Side-chain changes in an antibody Fv designed against UPF0235 protein I1E95_04230

A binding site that mixes charged side chains, hydrophobic patches and exposed loop backbone poses a chemical problem: a binder must cover the nonpolar surface while replacing the hydrogen bonds that polar groups lose with water. Such a site lies on the target, UPF0235 protein I1E95_04230 from Synechococcales. All structures and binding effects described here are computed rather than measured, and may be mistaken.

Target sequence: MTASESIALWIQPRSRRNEVVGLRDDAVVIRLTAQPVEGAANEALQRFIAERLGVAASRVALVRGQSSRRKWIAVEGFSVDEVRCALLGLRGRQK

Starting Fv: VH: QITLKESGPTLVKPTQTLTLTCTFSGFDDNDVLVRISWIRQPPGKALEWLASISAFGNEFNNPSLKSRLTVTKDTSKNQVVLTMTNMDPVDTATYYCARWDGLPGRGQRFDIWGQGTLVTVSS VL: DIQMTQSPSSLSTSVGDRVTITCRASQDIDNYLAWYQQKPGKAPKLLIYAADRLQSGVASRFSGSGSGTDFTFTISSLQPEDVATYFCQQNYGLPLTFGQGTKLEIK

In silico complex, binder last:
Amino acid sequence: MTASESIALWIQPRSRRNEVVGLRDDAVVIRLTAQPVEGAANEALQRFIAERLGVAASRVALVRGQSSRRKWIAVEGFSVDEVRCALLGLRGRQK
Amino acid sequence: QITLKESGPTLVKPTQTLTLTCTFSGFDDNDVLVRISWIRQPPGKALEWLASISAFGNEFNNPSLKSRLTVTKDTSKNQVVLTMTNMDPVDTATYYCARWDGLPGRGQRFDIWGQGTLVTVSS
Amino acid sequence: DIQMTQSPSSLSTSVGDRVTITCRASQDIDNYLAWYQQKPGKAPKLLIYAADRLQSGVASRFSGSGSGTDFTFTISSLQPEDVATYFCQQNYGLPLTFGQGTKLEIK
Repeated sequence: MTASESIALWIQPRSRRNEVVGLRDDAVVIRLTAQPVEGAANEALQRFIAERLGVAASRVALVRGQSSRRKWIAVEGFSVDEVRCALLGLRGRQK
Repeated sequence: QITLKESGPTLVKPTQTLTLTCTFSGFDDNDVLVRISWIRQPPGKALEWLASISAFGNEFNNPSLKSRLTVTKDTSKNQVVLTMTNMDPVDTATYYCARWDGLPGRGQRFDIWGQGTLVTVSS
Repeated sequence: DIQMTQSPSSLSTSVGDRVTITCRASQDIDNYLAWYQQKPGKAPKLLIYAADRLQSGVASRFSGSGSGTDFTFTISSLQPEDVATYFCQQNYGLPLTFGQGTKLEIK
């Protein structure tokens, strides 16, 4: 698993709702209700991403940033640009 | 109305390369949660997922067949093409094109199937 | 790979009977499971997704239940047009995999 196969996120914990806020420095900004400690926030993030993409949570891997607000994830069966597009609510395109 | 239709040869010889085309209509192929997929079924046996291709043209293959499979997309013609190299009699099967629709949550499924095409691999 | 094992492999019963088919996954797949019907010479048709959700346009006599590793597909009252092979399919992980099928016949 390489960094080119992962998407950068900025996590805002202790929020009122789980939601995608937008982009910041090429990272997708995500608000989570979960506390910013240990595995709980990471599991909440994985479930949120999985739900938005329609896949099982086990297909969402936290590649880097387990103890950081800046995180990198990969989704089995999705490219980085597909994950970003799906999270931001944008439509995909064929060239 | 959403349709998918497979086309290509029905008989190939061992070692030849199979090329099948799926022509689709009735939906916009720009949803990143939707995949056009190839699935095969040997006579009397289980279905086997071969590959899927995303709206962005990204290919995802069954690892057991990865070295033999290529899936490409021609969006100007609403076509997805499967290429499978080094065909063998065990590859004799009905080949289906199917739409994988990945609804948010747990709604992922193959919701629309083509009629299928039987490909026989024989000398 | 996640293996899907169906039981029974074939079943013969009468019109109006309740039909039950089971599917077992080799690991916990939550409810990431679909059921398909395949009539002779035809492509599969989706009946159930997410283990228990009925696809639009599918008759209400078809239902599904279960989670984890054990899943059940039920036809509440068998109709003549239900002669087919039925398959489960997991969408928990890649590669996507199917059960070997259950052939349903009418006595």

Numbering is sequential along each chain and follows no antibody scheme. The prefixes H: and L: mark the binder's heavy and light chains, and unprefixed residues belong to the target. Each design is compared with its parent, the best design up to that point.

The first design changes F to Y at position H:60 in CDR-H2, where phenylalanine rests against G77 and F78. The modelled interaction gets stronger, and this design becomes the parent. Tyrosine keeps that packing, reaches E82, and hydrogen bonds to E82 and the S79 backbone. The added hydroxyl probably helps by satisfying polar groups beside the ring.

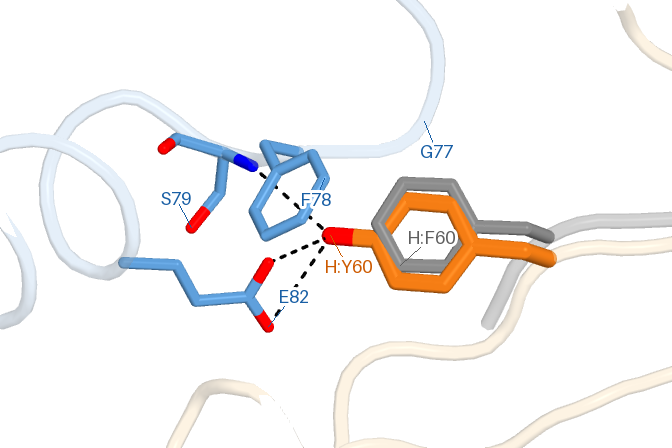
F to Y at position H:60 beside G77, F78, S79 and E82, with the old side chain gray, the new one orange and target residues blue. Here and below, any dashes link polar atoms that lie close in one sampled model; the text counts only contacts that most of the models share.

In CDR-L3, a leucine lying against E76 is the site of the next change, L to H at position L:94. This design scores below the parent, so leucine stays. Histidine only grazes R59 and G77, although L:Y32 gains a hydrogen bond to the A56 backbone. The lost packing on E76 may explain the decline.

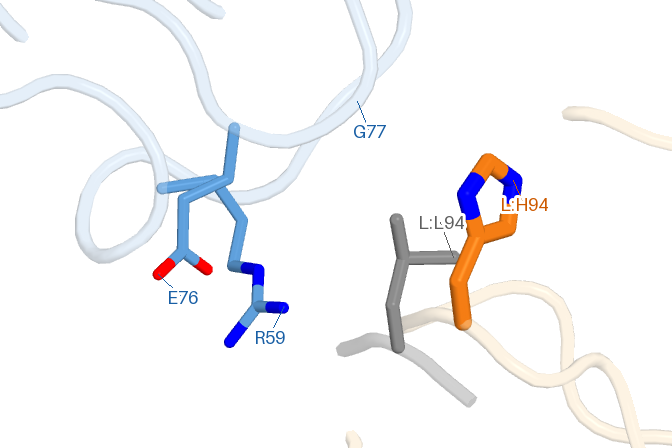
L to H at position L:94, with R59, E76 and G77.

Changing D to R at position H:29 reverses the charge of a CDR-H1 residue that only brushes R93. The modelled interface deteriorates sharply, and the change is dropped. Arginine finds no stable contact with the target. Repulsion from the target's arginines is possible, but the contacts alone do not explain so large an effect.

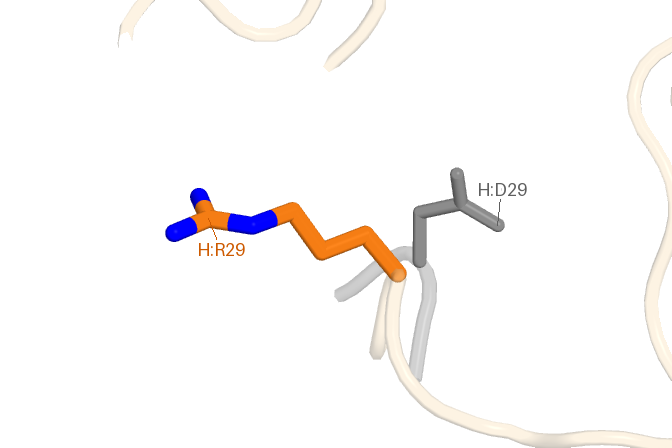
D to R at position H:29, with no target residue near enough to be drawn.

The change of Q to W at position H:108 replaces a CDR-H3 glutamine that hydrogen bonds to R59. The design is superior by the score and is carried forward. Tryptophan lies against G54 and F78 and hydrogen bonds to the L53 backbone, suggesting that this patch suits a broad ring bearing a donor. Elsewhere, H:N30 shifts its hydrogen bond from the G92 backbone to that of R93, H:V32 gains a backbone hydrogen bond with R91, and H:L33 leaves F78.

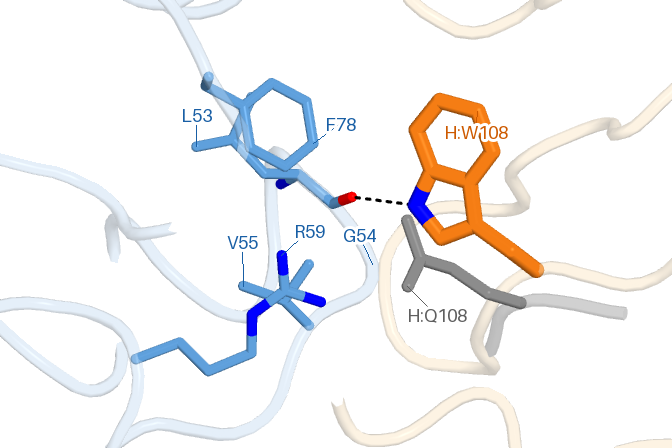
Q to W at position H:108, with L53, G54, V55, R59 and F78.

Next comes W to L at position H:108, replacing the indole that contacts L53, G54 and F78. The modelled interaction gets much weaker, and tryptophan is retained. Leucine makes only glancing contact with G54, and H:N30 loses its hold on R93. Hydrophobicity alone seems insufficient without the reach and NH group of the indole.

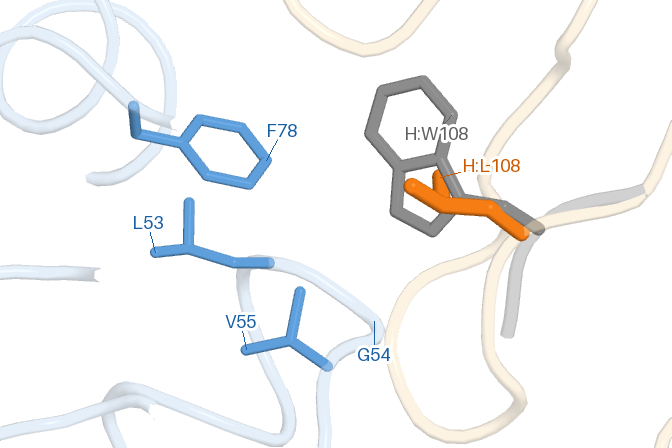
W to L at position H:108, with L53, G54, V55 and F78.

Another design changes N to F at position H:58 in CDR-H2, where asparagine hydrogen bonds to S79 and E82. It scores far below the parent and is set aside. Phenylalanine covers the same residues without bonding to them, which probably leaves their polar groups shielded from water and short of partners. H:N30 also loses contact with G92 and R93.

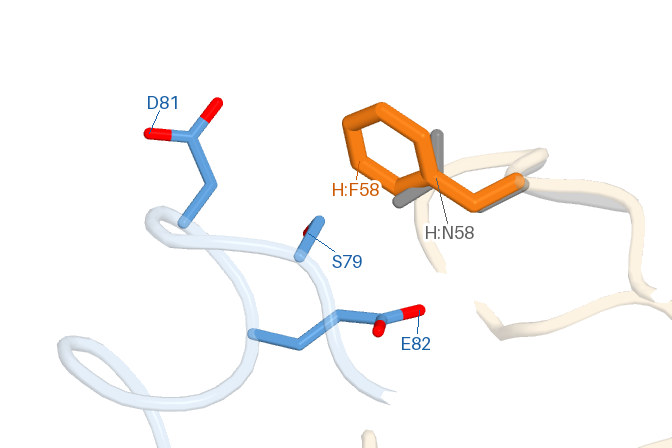
N to F at position H:58, with S79, D81 and E82.

In the same loop, F to L at position H:56 removes a ring that touches D81, E82, C85, G92 and R93. The modelled interaction is about as strong as before, and the parent stands. Leucine reaches only D81 and E82, and H:N30 again releases G92 and R93. The wider contacts of the ring therefore appear to add little.

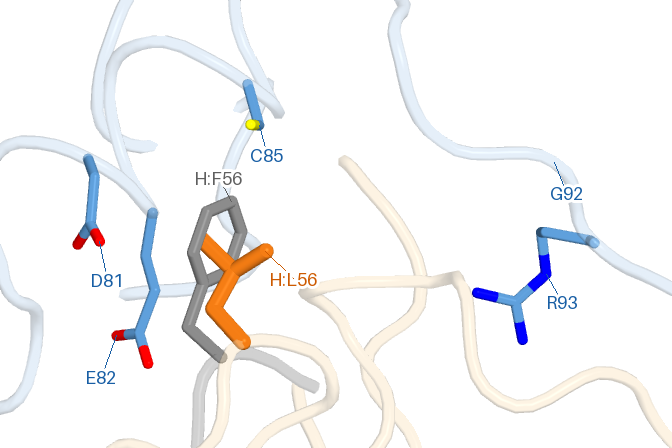
F to L at position H:56, with D81, E82, C85, G92 and R93.

Changing R to G at position H:35 deletes a CDR-H1 side chain that forms a salt bridge with E82 and a hydrogen bond to the G77 backbone. By the score the design is greatly inferior, so arginine remains. The variant cannot be placed reliably on the target, leaving its contacts unknown. The arginine plausibly anchors the complex by linking a target helix and loop.

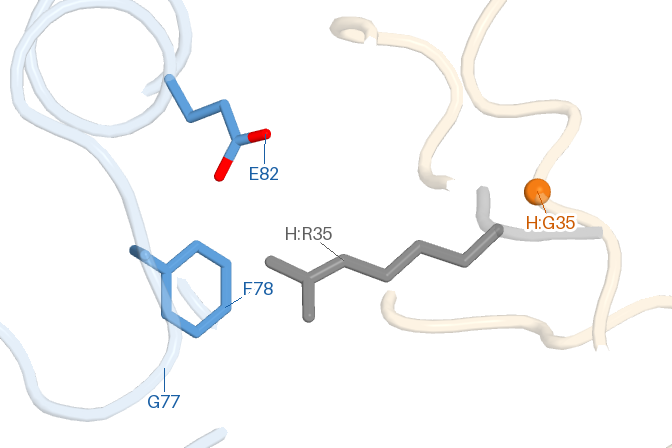
R to G at position H:35, overlaid on the parent's pose, with G77, F78 and E82.

The same arginine, partner to E82 and G77, is replaced in the change of R to H at position H:35. This design scores far below the parent and is discarded. No dependable binding geometry emerges. Histidine is shorter and mostly uncharged, so the position likely needs the length of arginine, its charge, or both.

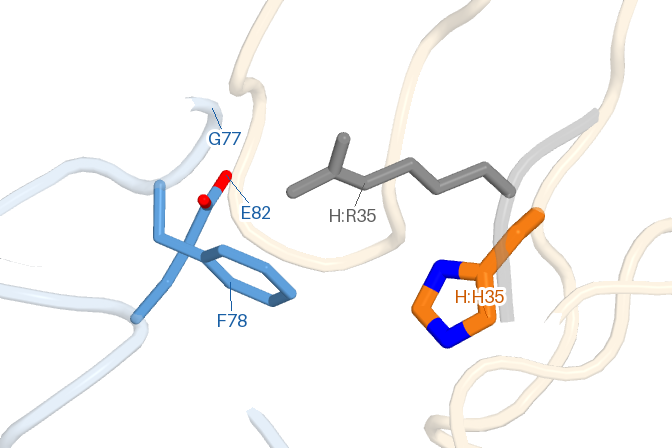
R to H at position H:35, overlaid on the parent's pose, with G77, F78 and E82.

The change of Y to K at position H:60 replaces the tyrosine that covers G77 and F78 and bonds to S79 and E82. The modelled interface deteriorates markedly, and tyrosine is kept. Lysine touches only G77 and forms no salt bridge with E82, while the hydrogen bonds from H:V32 to R91 and from L:Y92 to R59 disappear. An unpaired charge on a flexible chain apparently cannot replace well-placed hydrogen bonds and packing.

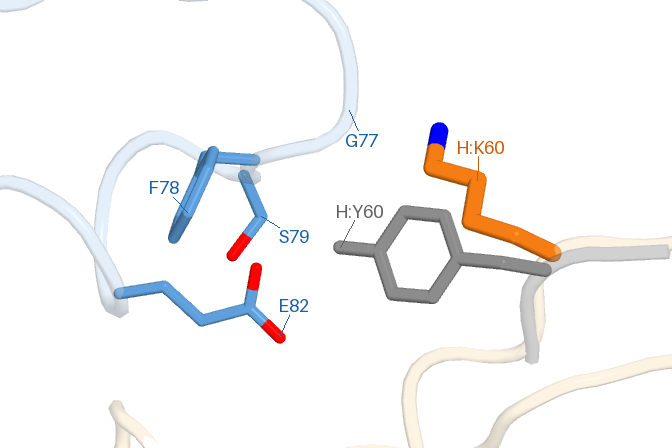
Y to K at position H:60, with G77, F78, S79 and E82.

In CDR-L3, G to R at position L:93 adds a side chain where glycine has only marginal contact with R59. The modelled interface improves, making this design the parent. L:R93 lies along E76 and forms a salt bridge with it, the likely source of the gain. H:D28 also acquires a salt bridge with R91, while L:Y92 loses its backbone hydrogen bond to R59.

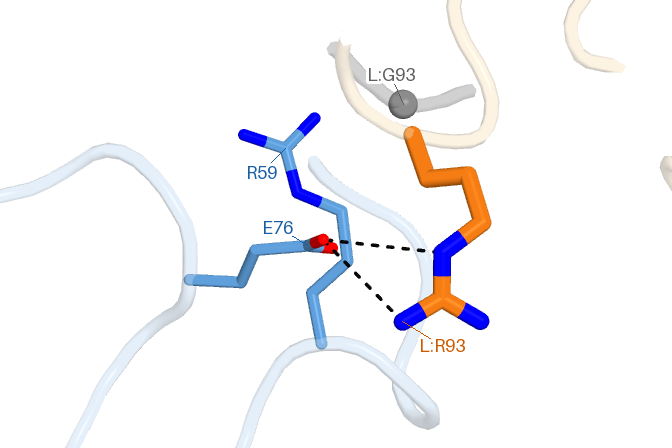
G to R at position L:93, with R59 and E76.

The following design changes N to E at position H:30, where asparagine touches G92 and R93 and bonds to the R93 backbone. The modelled interaction gets weaker, so asparagine stays. Glutamate forms a salt bridge with R91 and a backbone hydrogen bond with G92, but H:D31 and H:V32 lose their interactions with R91. The new ion pair seems to displace an existing one at a net cost.

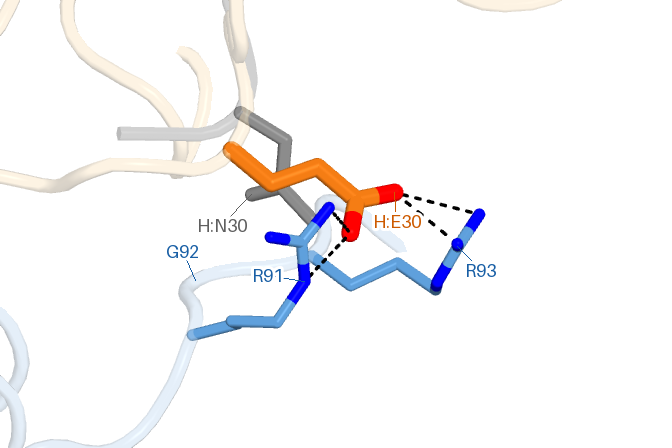
N to E at position H:30, with R91, G92 and R93.

Changing F to Y at position H:56 adds a hydroxyl to the ring that now sits against D81, E82, C85 and R93. The design is inferior by the score and is not kept. Tyrosine retains these contacts and adds G92, while H:N30 stops packing against R93. The contacts offer no clear explanation, though the hydroxyl gains no hydrogen bond to the target and may be costly to bury.

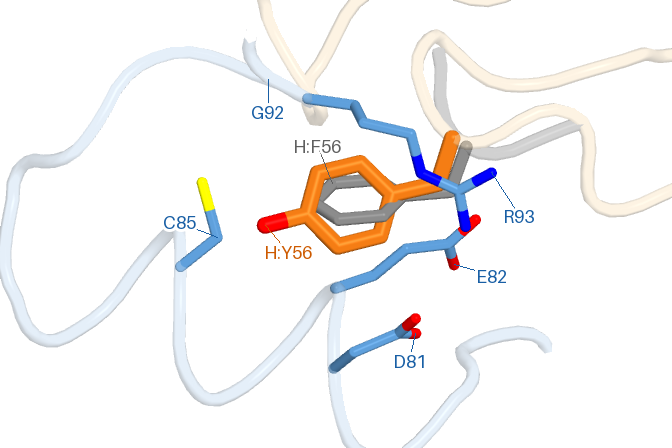
F to Y at position H:56, with D81, E82, C85, G92 and R93.

The change of S to Q at position H:54 lengthens a CDR-H2 residue that hydrogen bonds to E82. The modelled interaction gets far weaker, and serine is retained. Glutamine presses against E82 without bonding to it, and H:N58 loses its own bond to E82. The larger side chain probably crowds the network around this carboxylate.

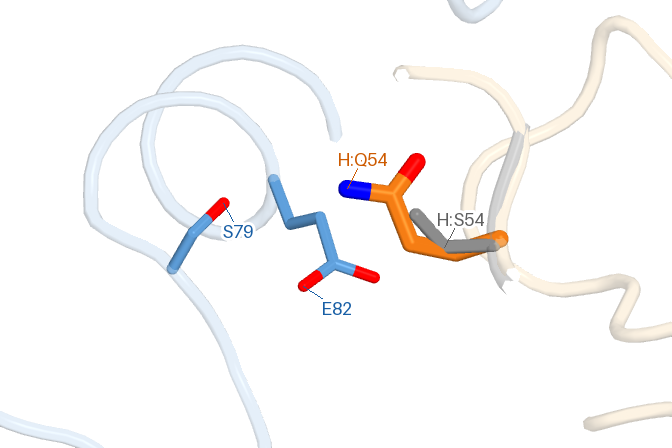
S to Q at position H:54, with S79 and E82.

With Y to N at position H:60, a small amide replaces the phenol that contacts G77, F78, S79 and E82. The design scores about level with the parent, which is kept. Asparagine touches G77 and bonds to its backbone, H:N58 switches from S79 to the G77 backbone, and the backbones of H:G107 and L:L94 bond to G54 and E76, respectively. These new bonds may offset the loss of the tyrosine's contacts.

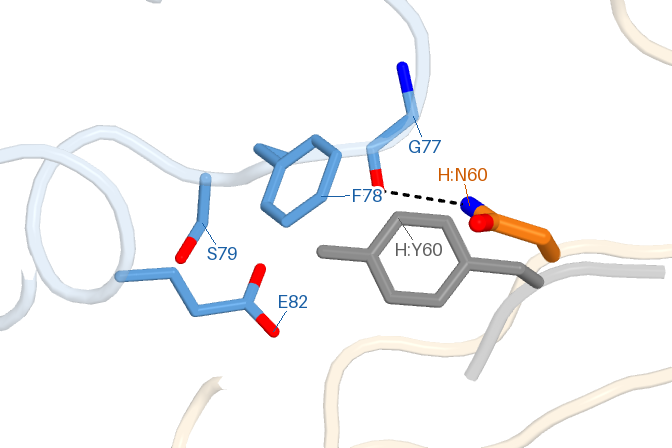
Y to N at position H:60, with G77, F78, S79 and E82.

The best design overall combines F to Y at position H:60, Q to W at position H:108 and G to R at position L:93. It scores far above the start, and its interface is predicted with confidence.

Final Fv: VH: QITLKESGPTLVKPTQTLTLTCTFSGFDDNDVLVRISWIRQPPGKALEWLASISAFGNEYNNPSLKSRLTVTKDTSKNQVVLTMTNMDPVDTATYYCARWDGLPGRGWRFDIWGQGTLVTVSS VL: DIQMTQSPSSLSTSVGDRVTITCRASQDIDNYLAWYQQKPGKAPKLLIYAADRLQSGVASRFSGSGSGTDFTFTISSLQPEDVATYFCQQNYRLPLTFGQGTKLEIK

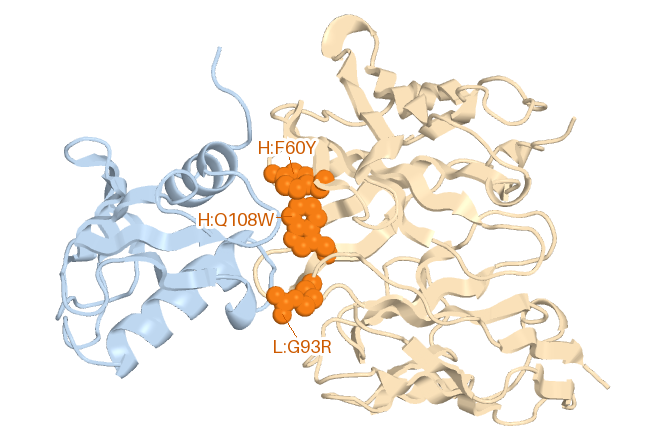
The whole final complex, with the target pale blue, the binder pale orange and the side chains that differ from the start as orange spheres.

The predictions favor a binder that surrounds E82 with well-fitted polar partners: arginine at H:35, a small serine at H:54 and asparagine at H:58. At H:60 they favor a neutral side chain that hydrogen bonds to the backbone between G77 and S79, with tyrosine and asparagine about equal. Tryptophan at H:108 suits the patch formed by L53, G54 and F78, arginine at L:93 pairs with E76, and H:56 accepts nonpolar phenylalanine or leucine. In the final model, H:D28 and H:D31 supply the acidic partners for R91.

The predictions disfavor removing the arginine at H:35, adding bulk that breaks hydrogen bonds at H:54 or H:58, and shrinking H:108 to leucine. They also count against positive charge at H:29 or H:60, a competing acid at H:30, tyrosine at H:56 and histidine at L:94.